The target is a poly(A)-specific ribonuclease from the grass family, Poaceae.

Target sequence: MFLPNWYCGGFVAGVHAMVAAPAAPGLAVTSVTAENFEAELDAIAALLQRYPIVVIDTEYPGTVHRPTAGRRECDVTPGERYALVKANVDELPAVQLGITLCDADGNIPVVAAGADGRACQRAWEFTFSDFDPVRGRHAPESVAFLTSQGVDFPAARLRGVSSSAFAARLAAVLAQARLRGGLTWAAFGGAYDFAYMIKMLSGGQPLPGTWQEFMARARDLLGGGMFDAKYMAEHSGRADLIGGGLRRVAVRLGAPLLFPEPPCLAGPKSHTACHVYAAMRRHFRDLYRGHDYGAVFDGLIDGFN

The starting design is a helical minibinder of 70 residues: MVKERLKEITEDMTDEEVKDIFERQSSFLSSQEQDRVDGFLSFPSLDEFLDSFGPELEFFLRLLEEQLNS

The two are predicted to dock like this:
């Protein structure tokens, strides 16, 4: 089994917590399906006034449009990269969306949870019903990976929330948030995450034809800033943060990886991305004498800038 | 066979050399693909990885062939 070895062994977040502070809070991931998505979006809406930073992660059944064989990665332009993102997102639905909320200081909402009533930071993991595992186009290796991570594709199809119903309810939440000063959005390596968000909020319509049109549409629909913690990490002046995926960057920043139980899917990954984002915002504030220099990264997405 | 092809391609390489190829690819990968590479990079040896990953091996073969055939 590939996946238990990735997330169960060798990680040193506990050493960080033991040295620096009392035991870190746990993580409570709420599984959201058709049965509870309205109630959970209402809970999120109630928290957005205090915690207006929304950190997302998506899971999807892979990609089926790739650069031509033999093409070097350095030769793929930002325009070509967007065309690939658009082609894949237009054709393949999201399977999961993870949401974690925080404030400007990186504080995440907590609840009393677990068997001992311990304080746990909250994350939400939405499961969509849109992907048909029998007939839907997909990358077989990506479906196998997600299955090994604990995605039950038949159950998602039967009990997941349609992205259409989710997006309709989310749009109402965003309209209210806009009246209260708007939101800040973040992801780690977020091209696909934002692309799926925009596709869903656009009623499933094809994404705009160019990156520039996409970003304009995204700012209009999301009503706030858009940040990519991977881009920030790679431009932080720390060479050890370049080229790494979410888990490796989180380890190098000393961010807690709170995976008391597998699987590590969209919910837990949004939580890890939130800690990385918060660490990057603190880094840039400290570097520039408390000025919010991190704000210059608004709209700068990994692979496009 | 994908596993046999991977062993053939990597037979003259150290584990470090193989991992370095995958690290160079990671900046062009989607977030999900980066997680898969990160999982691979956490294995103690290539042999352990090869024994545990049926469907994933095709992904890693593609990445290796792209680097070695360029």
């Amino acid at each position: 089994m590939f996946l238990p070895n990735w997330y169960c062994g060798g990680f040193v977040a506990g050493v960080h917590a033991m040295v620096a502070a009392p035991a870190a809070p746990g993580l409570a991931v709420t599984s959201v399906t058709a049965e509870n998505f309205e109630a959970e979006l209402d809970a999120i809406a109630a928290l957005l006034q205090r915690y207006p930073i929304v950190v997302i992660d998506t899971e999807y059944p892979g990609t089926v449009h790739r650069p031509t064989a033999g093409r070097r990665e350095c030769d793929v332009t930002p325009g070509e990269r967007y065309a690939l993102v658009k082609a894949n997102v237009d054709e393949l639905p999201a399977v999961q969306l993870g949401i974690t909320l925080c404030d400007a200081d990186g504080n995440i909402p907590v609840v009393a949870a677990g068997a001992d009533g311990r304080a746990c930071q909250r994350a939400w993991e939405f499961t969509f019903s849109d992907f048909d595992p029998v007939r839907g186009r997909h990358a077989p290796e990506s479906v196998a990976f997600l299955t090994s991570q604990g995605v039950d594709f038949p159950a998602a199809r039967l009990r997941g929330v349609s992205s259409s119903a989710f997006a309709a309810r989310l749009a109402a939440v965003l309209a209210q948030a806009r009246l209260r000063g708007g939101l800040t959005w973040a992801a780690f390596g977020g091209a696909y995450d934002f692309a799926y968000m925009i596709k869903m909020l656009s009623g499933g319509q094809p994404l705009p034809g160019t990156w520039q049109e996409f970003m304009a549409r995204a700012r209009d629909l999301l009503g706030g800033g858009m940040f990519d913690a991977k881009y920030m990490a790679e431009h932080s002046g720390r060479a050890d943060l370049i080229g790494g995926g979410l888990r490796r960057v989180a380890v190098r920043l000393g961010a807690p990886l709170l995976f008391p139980e597998p699987p590590c899917l969209a919910g837990p990954k949004s939580h890890t991305a939130c800690h990385v984002y918060a660490a990057m915002r603190r880094h840039f504030r400290d570097l520039y004498r408390g000025h919010d220099y991190g704000a210059v990264f608004d709209g700068l997405i990994d692979g496009f800038n | 066979m994908v596993k046999e092809r991977l062993k053939e391609i990597t037979e003259d390489m150290t584990d470090e050399e193989v991992k370095d190829i995958f690290e160079r690819q990671s900046s062009f990968l989607s977030s999900q693909e980066q997680d898969r590479v990160d999982g691979f990079l956490s294995f103690p040896s290539l042999d352990e990885f090869l024994d545990s990953f049926g469907p994933e091996l095709e992904f890693f073969l593609r990445l290796l062939e792209e680097q070695l055939n360029s």

The target site combines a hydrophobic N-terminal loop, a region around E59 and Y60, an arginine-rich loop from R66 to R72, and helices bearing F145, Y192, K230 and R248. All structures and binding effects here are computed predictions, not experimental measurements. At the outset, the model cannot place the binder on the target reliably.

## Mutant 1: Q67K

Binder Q67 sits in helix 5, with no assignable contacts. With lysine, the design scores level with the start, which remains the incumbent. The placement is still uncertain, so there are no contacts to interpret.

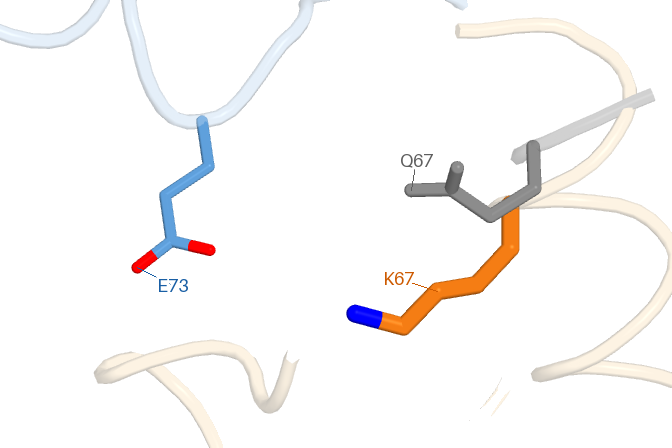
Q67K near target E73, with the old side chain gray, the new one orange and the target blue. The close-ups each come from a single predicted structure, whose polar contacts are dashed; the text follows the consensus of the predictions, so the two can differ.

## Mutant 2: S30P

Binder S30, also without defined partners, lies in the loop before helix 3. Predicted affinity rises with proline, and this mutant becomes the incumbent. The binder now has a definite pose, with P30 against target Y192. Proline restricts the backbone and may help organize the start of the helix.

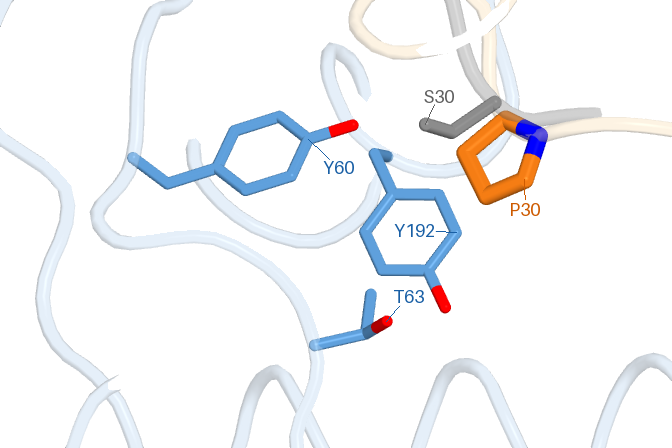
S30P with target Y60, T63 and Y192.

## Mutant 3: Q32V

In helix 3, binder Q32 hydrogen-bonds to target E59 and the backbone of Y60, while also resting against Y60. Valine scores far below the incumbent, and the pose becomes unreliable. Its short, nonpolar side chain probably cannot replace glutamine's reach or hydrogen bonding.

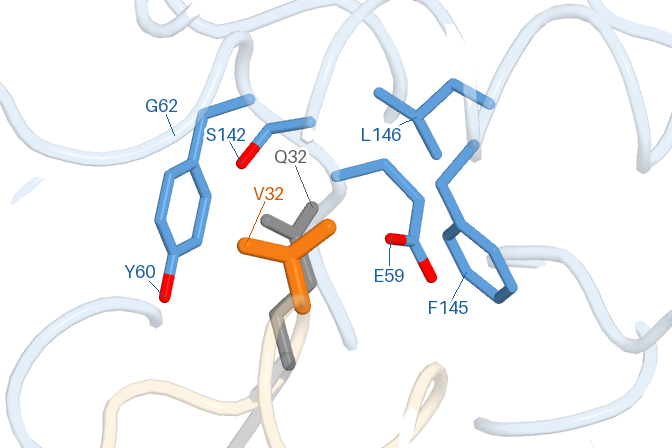
Q32V with target residues including E59, Y60 and S142.

## Mutant 4: P30L

Leucine replaces the binder proline that touches target Y192. The calculation disfavors it. L30 still meets Y192, but the pose shifts, separating binder S31 from target G189 and loosening binder Q32's fit against target Y60. This suggests that proline's backbone geometry matters beyond its hydrophobic contact.

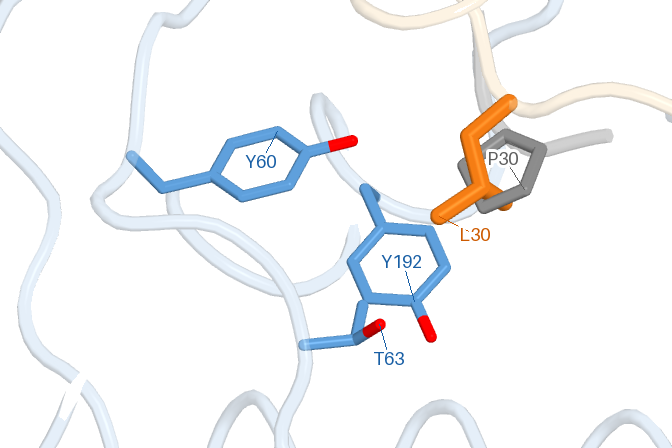
P30L with target Y60, T63 and Y192.

## Mutant 5: Q32E

This substitution turns the binder amide bonded to target E59 and Y60 into a similarly shaped carboxylate. Predicted affinity falls sharply. No dependable placement remains, plausibly because glutamate's side chain cannot donate hydrogen bonds and would repel E59.

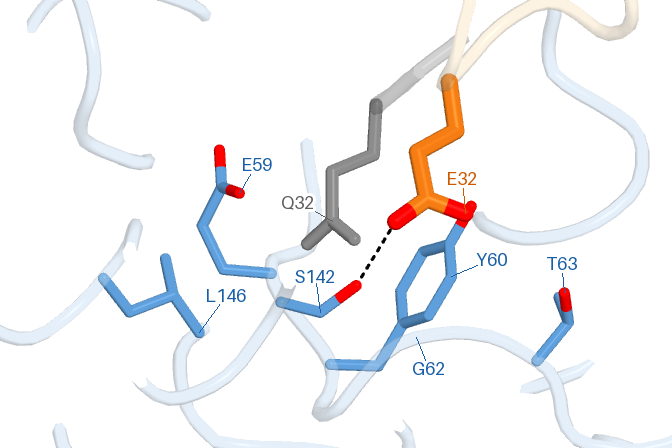
Q32E with target residues including E59, Y60 and T63.

## Mutant 6: R36L

Binder R36, in helix 3, hydrogen-bonds to target S142 and leans on F145. Leucine leaves the score about unchanged and is not kept. L36 touches target E141 and F145, and other packing appears nearby, but binder Q34 loses its hydrogen bonds. Gains and losses may cancel.

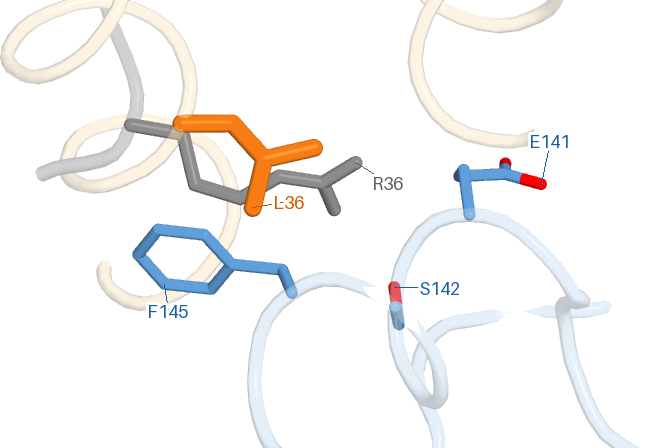
R36L with target E141, S142 and F145.

## Mutant 7: E66D

Binder E66, in helix 5, has no persistent partner on the target. Aspartate is superior by the score and is carried forward. D66 lies against target R72, so the shorter acid may fit this basic loop better. Helix 3 also engages the target's N-terminal loop, with backbone hydrogen bonds from binder R36 and G39 to target Y7 and C8, while bonds to target E59 and S142 disappear.

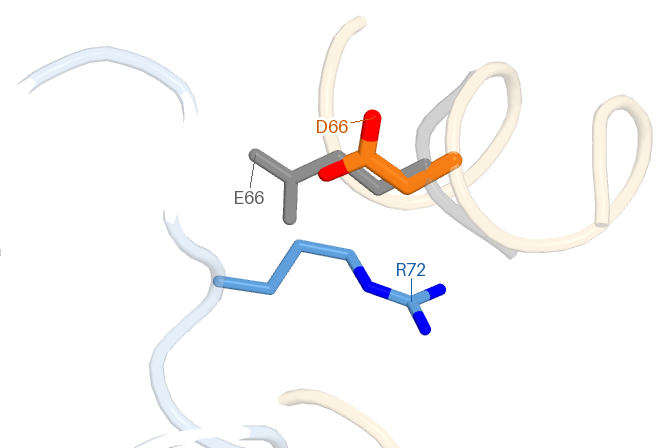
E66D near target R72, with the old binder laid onto the new pose.

## Mutant 8: Q34E

From helix 3, binder Q34 hydrogen-bonds to target K230 and the G243 backbone, and touches G245. Glutamate is strongly disfavored by the calculation, leaving no trustworthy pose. An acid might seem a good partner for lysine, but this spot probably needs the amide's ability to donate as well as accept hydrogen bonds.

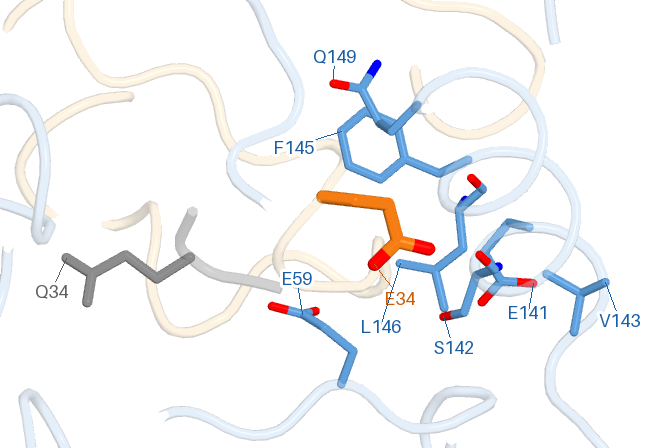
Q34E laid onto the earlier design's pose, with target residues including E59, S142 and F145.

## Mutant 9: F49Y

Binder F49, in helix 4, rests on target W6. With tyrosine, the design is far inferior by the score. Y49 makes no lasting target contact, and the hydrogen bonds to target Y7, C8 and G189 vanish. The added hydroxyl may be hard to accommodate in this hydrophobic cluster.

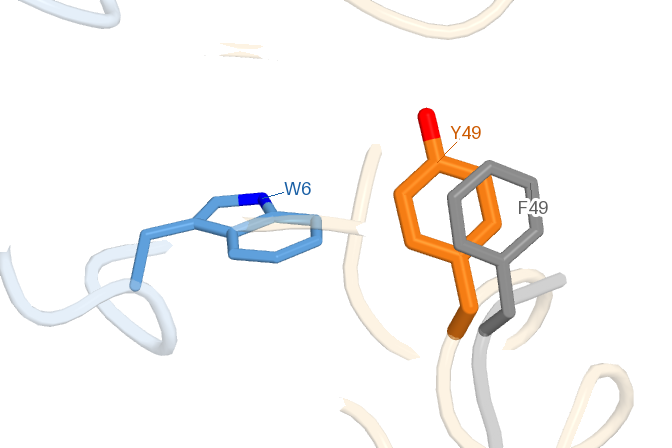
F49Y near target W6, with the old binder laid onto the new pose.

## Mutant 10: R36L

In the incumbent, binder R36 now bonds through its backbone to target Y7, still touching F145. This time leucine scores below the incumbent. It again meets target E141 and F145, but the binder shifts, loses bonds to target G189 and K230, and brings its D35 near the like-charged target E59. The cost of a substitution evidently can depend on the pose it disturbs.

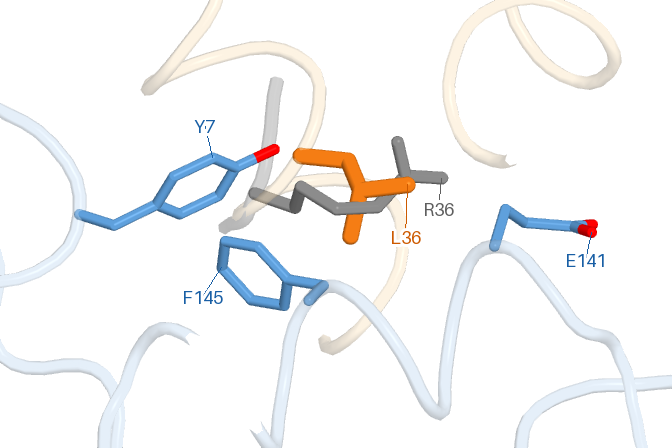
R36L with target Y7, E141 and F145.

## Mutant 11: E48R

Binder E48, in helix 4, only grazes target W6. Reversing its charge makes predicted affinity fall. R48 finds no stable partner, and the shifted pose lacks the bonds to target Y7, C8 and G189. So slight an original contact does not explain this well.

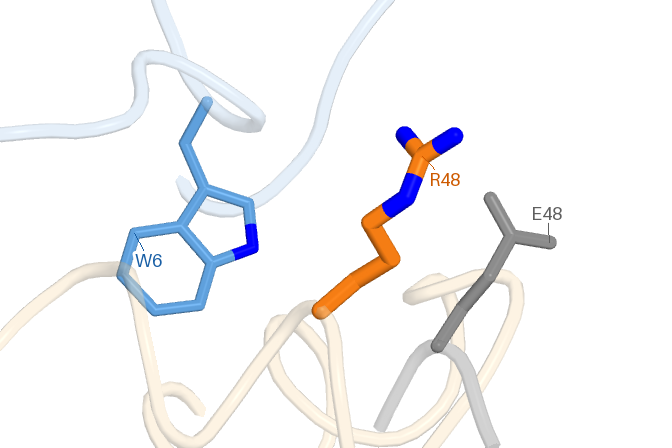
E48R beside target W6.

## Mutant 12: Q67Y

Binder Q67 makes no sustained target contact in the current pose. The calculation favors tyrosine, giving a new incumbent. Y67 has no consistent partner at this stage either, so the contacts leave the gain unexplained.

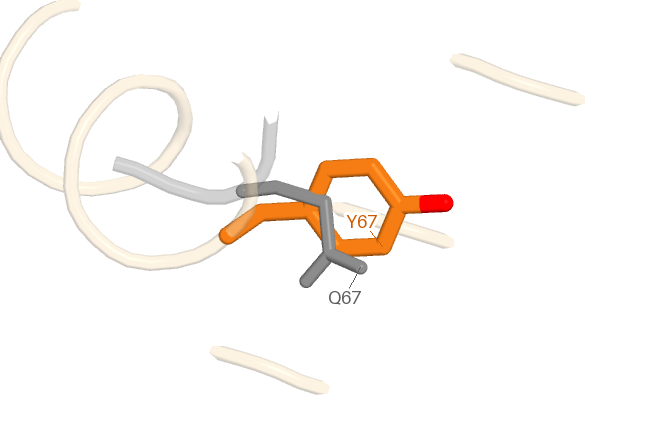
Q67Y, with no target residue close enough to draw.

## Mutant 13: R36I

Isoleucine replaces the binder arginine beside target Y7 and F145. The mutant is inferior by the score. Like leucine, I36 contacts target E141 and F145 in a shifted pose, here losing bonds to target C8 and G189. Arginine's long, flexible side chain may suit the pose adopted since E66D better than either branched residue.

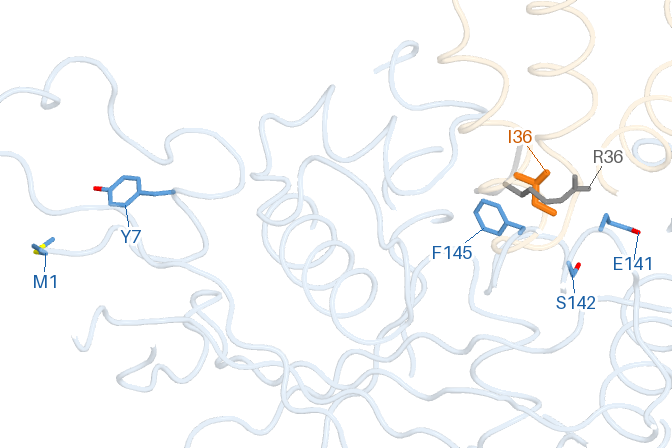
R36I with target residues including Y7, E141 and F145.

## Mutant 14: G39Q

Binder G39, in helix 3, shares a backbone-to-backbone hydrogen bond with target C8. Predicted affinity falls with glutamine. Q39 reaches target F145 and bonds to Q149, but the binder moves, breaking its bond to target Y7 and the salt bridge from its D38 to target R248. Glycine probably permits a close approach that a large side chain obstructs.

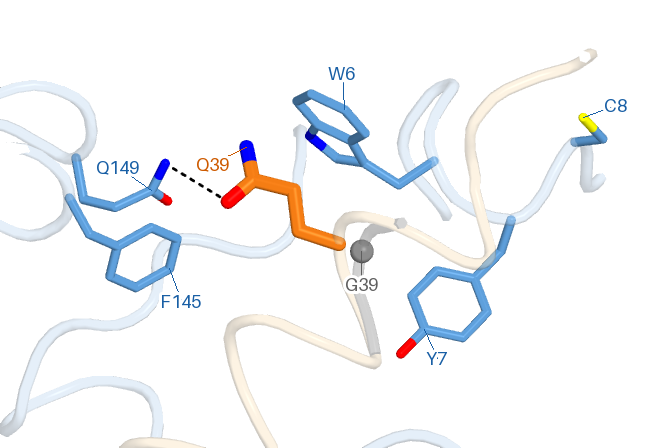
G39Q with target residues including C8, F145 and Q149.

## Mutant 15: Q32S

Binder Q32 still touches target Y60 and bonds to its backbone. Serine scores far below the incumbent. S32 keeps the touch but loses the hydrogen bond, and neighboring bonds to target G189 and G243 go too. Together with valine and glutamate, this suggests a need for both length and a neutral amide.

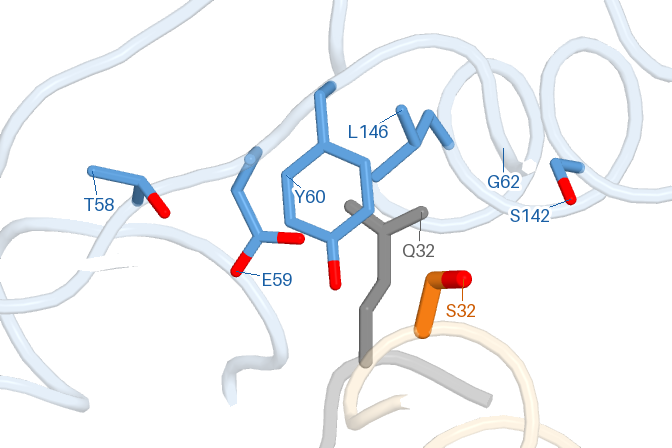
Q32S with target residues including T58, E59 and Y60.

## Mutant 16: Q25E

Binder Q25, in helix 2, has no regular contact with the target. Glutamate scores above the incumbent and is retained. E25 forms a salt bridge with target R72, which likely helps outweigh the loss of another between binder E23 and target R252. Binder E33 also gains a hydrogen bond to target T63.

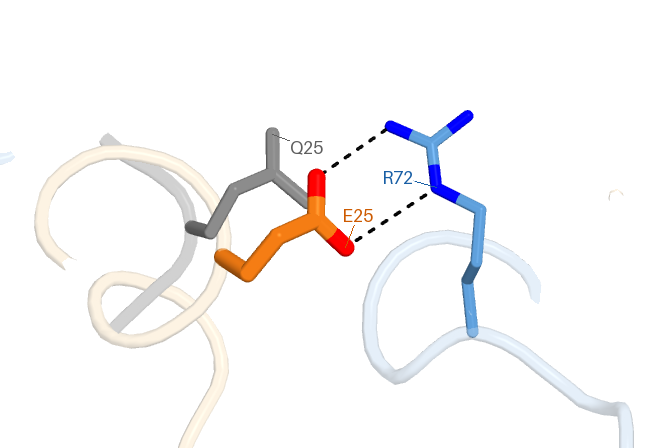
Q25E beside target R72.

## Mutant 17: E25Y

Tyrosine replaces the binder glutamate paired with target R72. Predicted affinity falls steeply. Y25 merely brushes target C74, and the bond to target T63 is lost. Losing the charge pair probably contributes, and the bulky ring may add a penalty of its own.

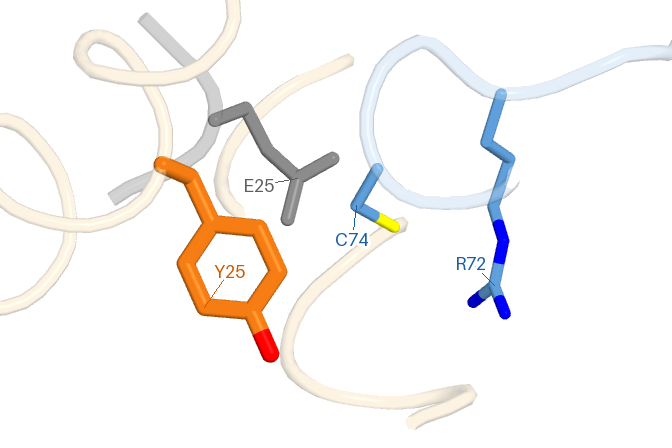
E25Y with target R72 and C74.

## What the predictions favor

The best design is mutant 16, which carries Q25E, S30P, E66D and Q67Y. It scores far above the start and has a confidently predicted interface.

Final sequence: MVKERLKEITEDMTDEEVKDIFERESSFLPSQEQDRVDGFLSFPSLDEFLDSFGPELEFFLRLLEDYLNS

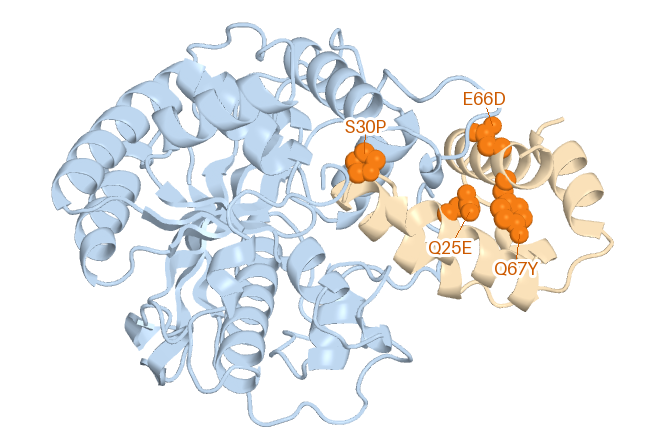
The final complex, with the target pale blue, the binder pale orange and side chains that differ from the start as orange spheres.

Binder helix 3 and the loop before it carry the core of the modelled interface. The predictions favor proline at 30 against target Y192, glutamine at 32 for target Y60, and glutamine at 34 for target K230 and G243. Along the target's N-terminal loop, they favor arginine at binder position 36, glycine at 39 and phenylalanine at 49, with binder F40 adding hydrophobic contact.

The target's arginine-rich loop is best served by glutamate at binder position 25, aspartate at 66 and tyrosine at 67, which touches target R72 in the final complex.

The calculation argues against acids at binder positions 32 and 34, short side chains at 32, leucine at 30, tyrosine at 25 or 49, glutamine at 39, arginine at 48 and, once the N-terminal loop is engaged, leucine or isoleucine at 36. A new local contact seldom pays when it displaces helix 3 from its backbone hydrogen bonds with the target.